Client: A loop tyrosine followed by three glycines stands out at this site on the target, a response regulator receiver protein from Bacteroidota.

The target is: MTKVLYIGRHPEILETVLRLINGKEDWFALGAESDEEAISLFQKHDFDIVLLGCGLSEECENQLTSTFKNLKPEIAVVLHYGGGSGLLTNELLSALT

The starting minibinder is: PSFAERVAAVIEKRKNEGGEEKAENAFDNVAAEIIRKGPTRETREMIGLYYLIFLRTMKALAQ

Co-folded model of the target and the binder:
């Protein structure tokens, strides 16, 4: 099972991304709209991939990436460019390679 | 045409021809092409903004 943490500021995108990932066999996703919620979820679950969504400042992205890699050095942190099925799948697959 | 114009065309095609899945795939193709030409923070933020608009529009059409 591949576990994904999606972090983004826009509820509509978050809802869509979670639905698409959780609709796949052997994939599991949780989402966070705030940095505090994201860190809390990351500490409670053993994620394989962090997807950084739109709406995050560059500073926020850098701080979260540093935090997650300090907690789990092997974590894959990937940018989500928007879009759904095809782009999302490519982003996730690239994170596993 | 600009990215904004291409996204507007995807939305209009959804309104006229139907098919939420087709519209999602069309958006992804436009976004992928733009990403290949310049994967910058500005490009990412623009794609994200228009994806948000696209999703809100699709939700409105489904109601």
């Amino acid at each position: 099972m591949t576990k994904v943490l999606y972090i983004g500021r826009h509820p509509e995108i978050l809802e869509t991304v979670l639905r698409l990932i959780n609709g796949k066999e052997d994939w599991f996703a949780l989402g966070a709209e705030s940095d505090e919620e994201a860190i809390s979820l990351f500490q409670k679950h053993d994620f394989d991939i962090v997807l950084l969504g739109c709406g995050l400042s560059e500073e926020c992205e850098n701080q979260l990436t540093s935090t997650f890699k300090n907690l789990k050095p092997e974590i894959a942190v990937v940018l989500h460019y928007g879009g759904g099925s095809g782009l999302l799948t490519n982003e996730l697959l690239s994170a596993l390679t | 045409p600009s990215f904004a114009e291409r996204v507007a065309a995807v939305i209009e095609k959804r309104k006229n021809e139907g098919g939420e899945e087709k519209a999602e795939n069309a958006f992804d193709n436009v976004a992928a092409e733009i990403i290949r030409k310049g994967p910058t923070r500005e490009t990412r933020e623009m794609i994200g903004l228009y994806y948000l608009i696209f999703l809100r529009t699709m939700k409105a059409l489904a109601q």

Consultant: That is target Y81, with G82 to G84. The binder's second and third helices meet this loop, and the third also reaches target I13 and E61. Every structure and outcome here is computed from a predicted interface, not measured.

Client: What about binder mutations R to N at position 41, I to Y at 47 and R to M at 56?

Consultant: Predicted binding is much weaker, with no reliable pose. In the reference, these third-helix arginines pair with target E61 and E12, and I47 rests on target G82. Lost charge or added bulk could be responsible.

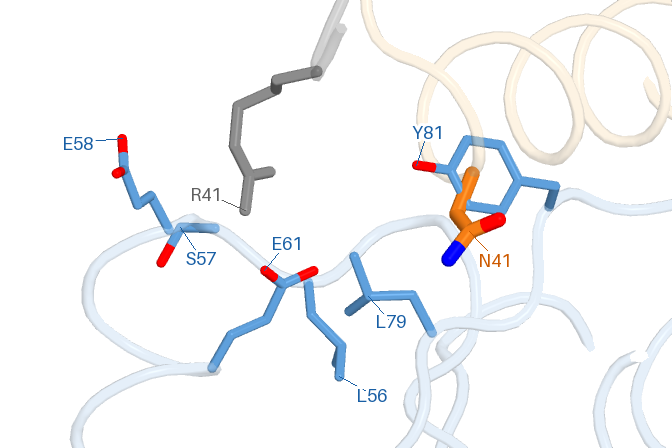
R to N at position 41, overlaid on the reference pose, with the old side chain gray, the new orange, and target residues including E58 and E61 blue. Dashes in these pictures mark polar contacts in a single prediction; the text counts only contacts that most of the models share.

Client: R to K at position 41, with R to L at 44?

Consultant: The modelled interface deteriorates sharply, and placement is uncertain. Leucine cannot reproduce R44's salt bridge to target E61 or its hydrogen bonds to the target backbone, though either mutation may matter.

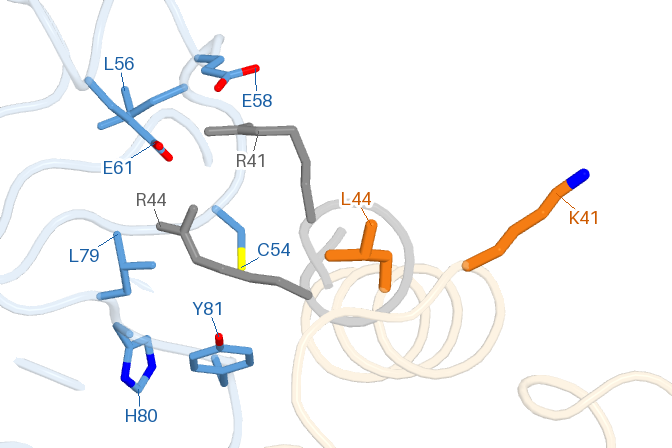
Overlay of R to K at position 41 and R to L at 44, near target E61 and Y81.

Client: A to L at position 31, A to Y at 32 and R to A at 44?

Consultant: This mutant is predicted to bind far worse and lacks a dependable pose. Both second-helix alanines graze target L87, so larger residues may crowd it, while position 44 loses its reach.

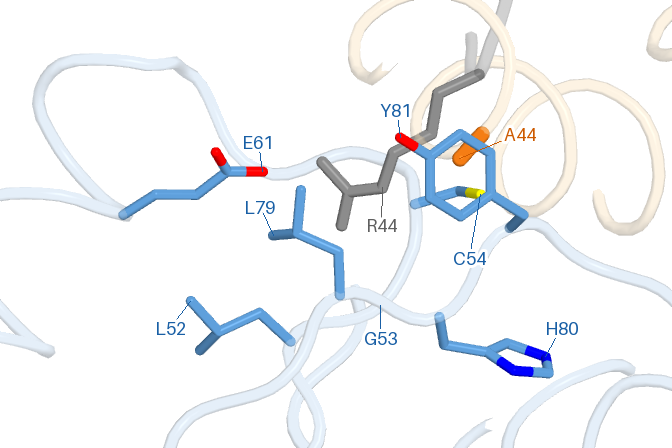
Overlay of R to A at position 44, near target L79 and Y81.

Client: R to L at position 44, I to L at 47 and L to P at 52?

Consultant: The modelled interaction gets much weaker, leaving the new contacts unknown. Binder L52 normally covers target H10, E12 and I13, and proline may distort its helix.

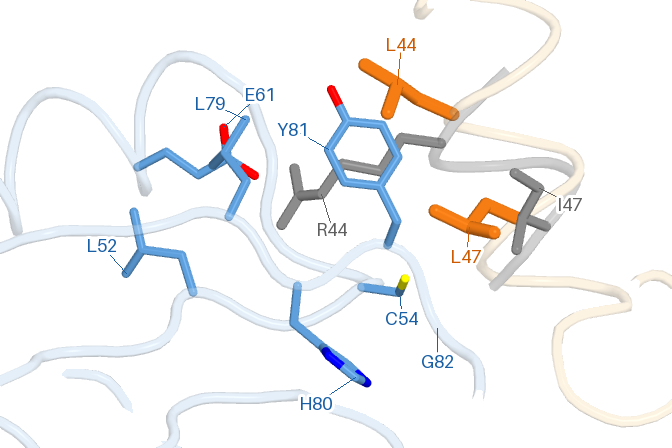
Overlay of R to L at position 44 and I to L at 47, near target Y81 and G82.

Client: R to K at position 41, with Y to A at 51?

Consultant: Predicted binding is weaker, without a trustworthy pose. Binder Y51 lies across target I13, G82 and G83, which alanine probably cannot span, but lysine may share the blame.

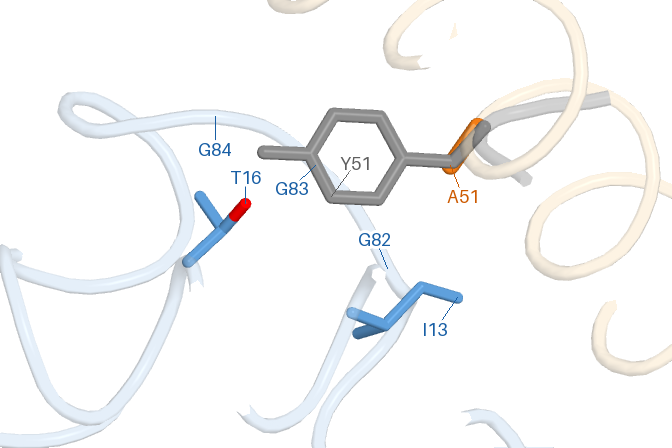
Y to A at position 51, near target I13, G82 and G83.

Client: R to Y at position 44?

Consultant: The modelled interface improves, making this the reference. Tyrosine gives up arginine's polar bonds but stays against target L79 and Y81. Target Y81 also gains a hydrogen bond from binder R41 and contact with binder E45, while losing binder I35. An aromatic ring seems to suit this patch.

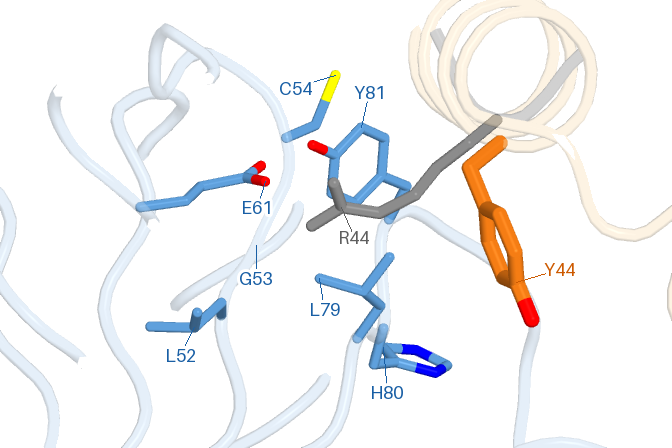
R to Y at position 44, near target E61, L79 and Y81.

Client: Y to L at position 44?

Consultant: Predicted binding is far weaker, and no pose is convincing. Tyrosine and arginine both lie against target L79 and Y81, suggesting that this spot needs a long side chain with a flat end.

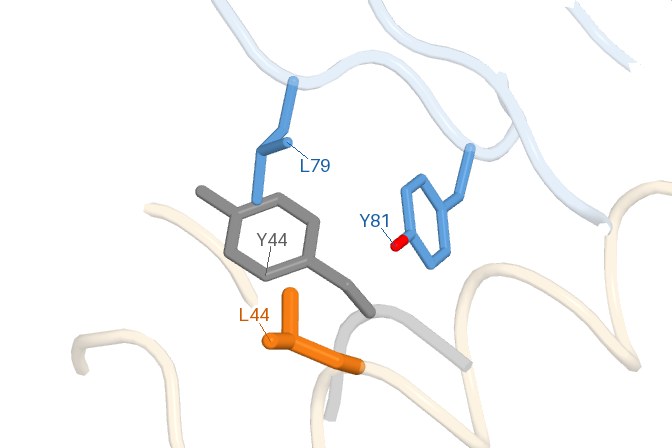
Overlay of Y to L at position 44, near target L79 and Y81.

Client: K to R at position 13, E to G at 17 and K to E at 22?

Consultant: This mutant is predicted to bind better and becomes the reference. These positions, in the first helix, a loop and the second helix, make no lasting target contact before or after. Binder D28 loses a hydrogen bond to target S85, which doesn't explain the gain.

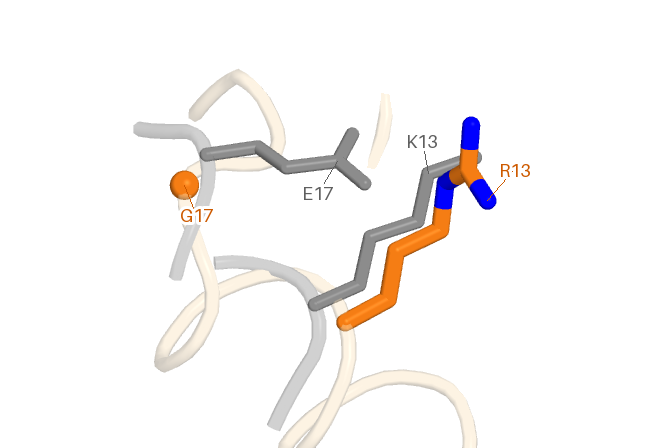
K to R at position 13 and E to G at 17, with no target residue nearby.

Client: I to P at position 47, Y to F at 51 and L to R at 55?

Consultant: The modelled interaction gets far weaker, with placement unresolved. Proline may disrupt the third helix, phenylalanine lacks the hydroxyl for bonding to target G83, and arginine puts charge where leucine covers target I13 and T16.

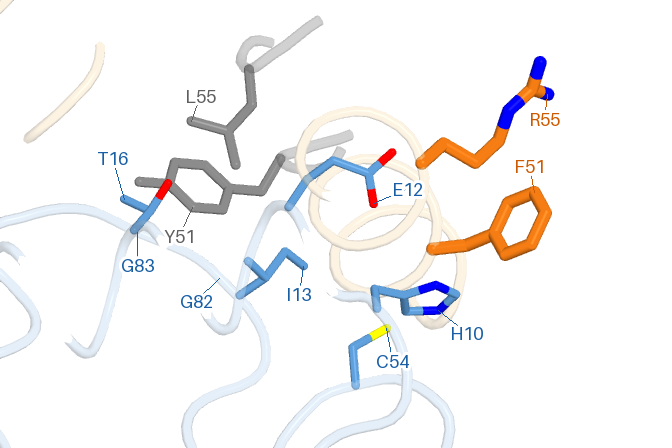
Overlay of Y to F at position 51 and L to R at 55, near target I13, T16 and G83.

Client: L to F at position 49?

Consultant: Predicted binding is weaker. This third-helix leucine brushes target C54, whereas phenylalanine finds no steady partner. Binder D28 also loses packing against target L87, perhaps through a small shift.

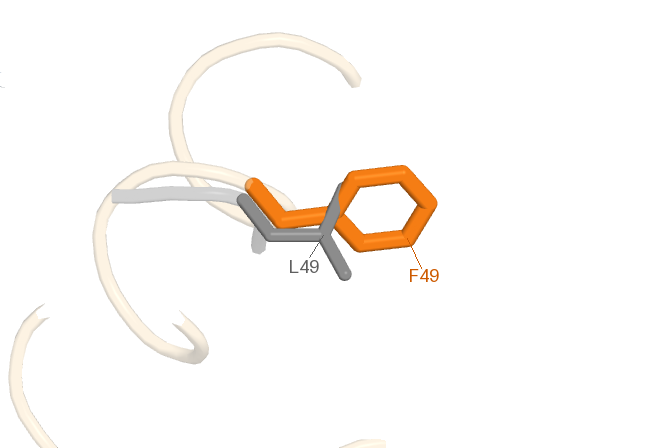
L to F at position 49, with no target residue nearby.

Client: A to E at position 32, I to V at 35 and L to Q at 55?

Consultant: The modelled interface deteriorates greatly. Positions 32 and 35 lose touch with target L87, and Q55 hydrogen-bonds to target T16 but leaves E12 and I13. A new salt bridge from binder K59 to target E15 apparently cannot offset the lost packing.

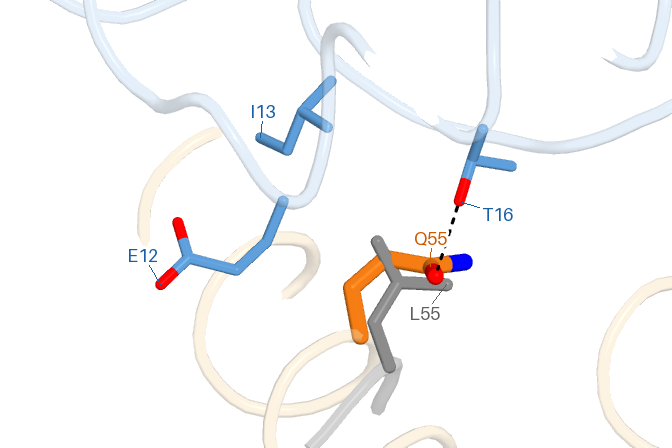
L to Q at position 55, near target E12, I13 and T16.

Client: R to K at position 13?

Consultant: This reversal is predicted to bind worse. Arginine therefore seems to contribute, though contacts don't show how, since neither residue steadily meets the target.

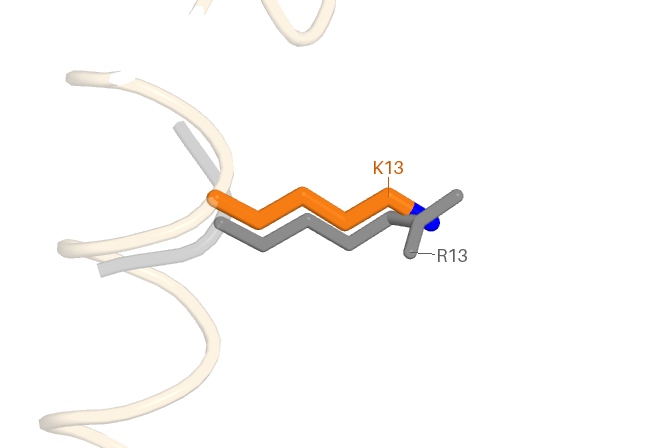
R to K at position 13, with no target residue nearby.

Client: L to E at position 49?

Consultant: The modelled interaction gets weaker. Glutamate skims target C54 just as leucine does, and binder E24 loses contact with target G84. The cause is unclear.

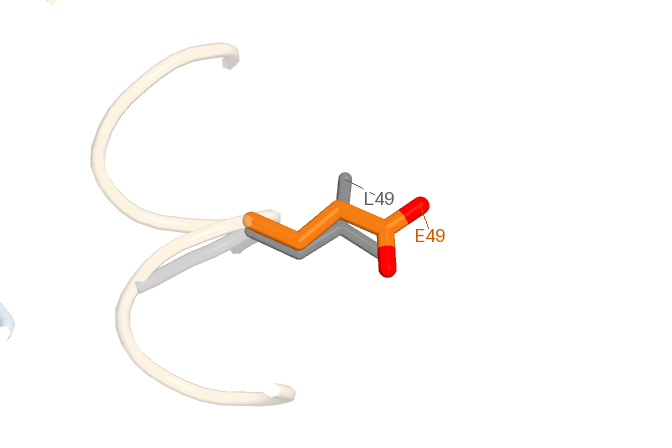
L to E at position 49, with no target residue close enough to draw.

Client: Y to R at position 44, with L to I at 52?

Consultant: Predicted binding is weaker. R44 regains its polar bonds, but binder R41 loses its hydrogen bond to target Y81, and binder I52 misses target E12. This fits the earlier preference for tyrosine, though both mutations may count.

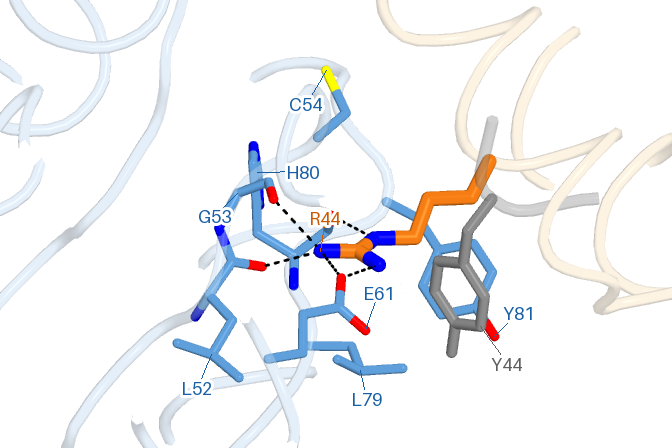
Y to R at position 44, near target E61, L79 and Y81.

Client: G to T at position 19, with T to V at 43?

Consultant: The modelled interaction gets stronger, so both join the reference. Neither loop position 19 nor third-helix position 43 holds the target before or after, leaving the gain unexplained.

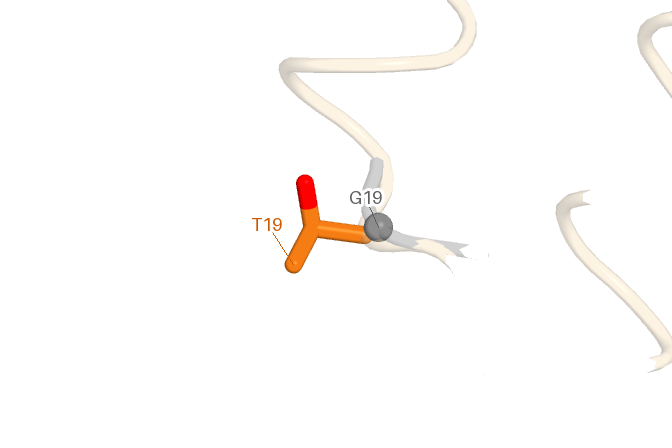
G to T at position 19, with no target residue nearby.

Client: D to N at position 28?

Consultant: Predicted binding is much weaker. From the second helix, D28 hydrogen-bonds to the backbone of target G84, G86 and L87, while asparagine holds only G84. Backbone NH groups at the start of a helix favor negative charge, which probably explains why a neutral lookalike falls short.

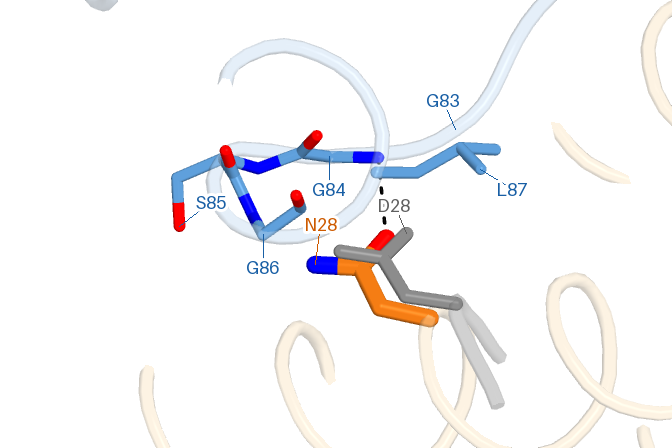
D to N at position 28, near target G83 to L87.

Client: V to T at position 43, Y to R at 44 and L to Q at 49?

Consultant: The modelled interface deteriorates markedly. R44 recovers its polar bonds, and Q49 grazes target H10 instead of C54. Binder D28 gains a bond to target S85 but loses one to L87, along with its packing on G83. No single mutation can be blamed.

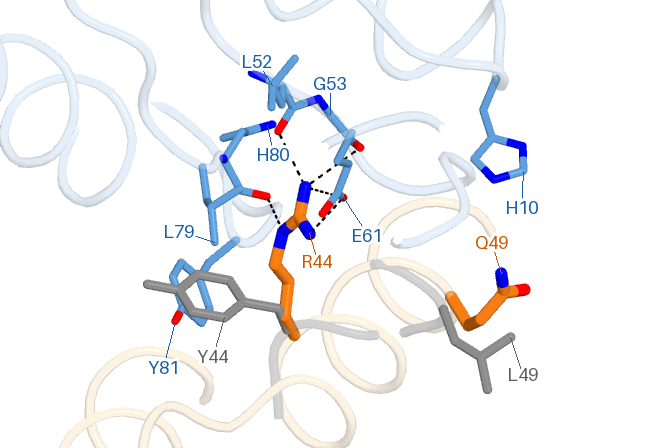
Y to R at position 44 and L to Q at 49, near target H10, E61 and Y81.

Client: Which design comes out best?

Consultant: The reference carrying R13, G17, T19, E22, V43 and Y44, which is predicted to bind far better than the start: PSFAERVAAVIERRKNGGTEEEAENAFDNVAAEIIRKGPTREVYEMIGLYYLIFLRTMKALAQ

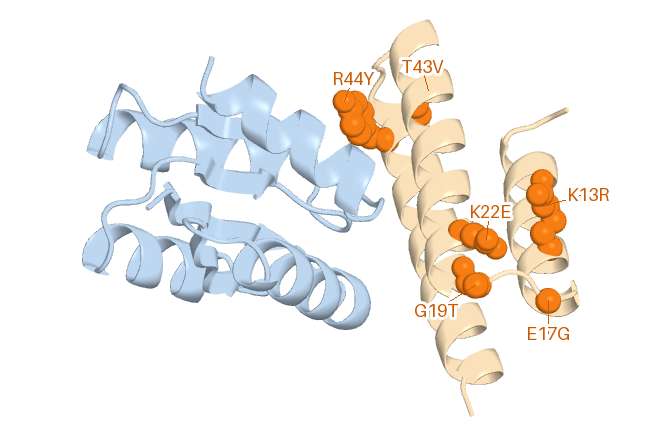
The final complex, with the target pale blue, the binder pale orange and side chains differing from the start as orange spheres.

Client: So what does this target want from a binder?

Consultant: The predictions most clearly favor aspartate at position 28 for the backbone around target G84 to L87, and tyrosine at 44 against target L79 and Y81. They also prefer leucine at 49 and arginine at 13, for less obvious reasons.

Combined mutants suggest keeping binder R41 and R56 opposite target E61 and E12, and binder Y51 over the glycine loop. Nonpolar side chains appear to suit position 35 against target L87, 47 against target G82, and 52 and 55 around target I13. The predictions argue against asparagine at 28 and leucine at 44 and, less certainly, against polar residues at 55 or proline within the third helix.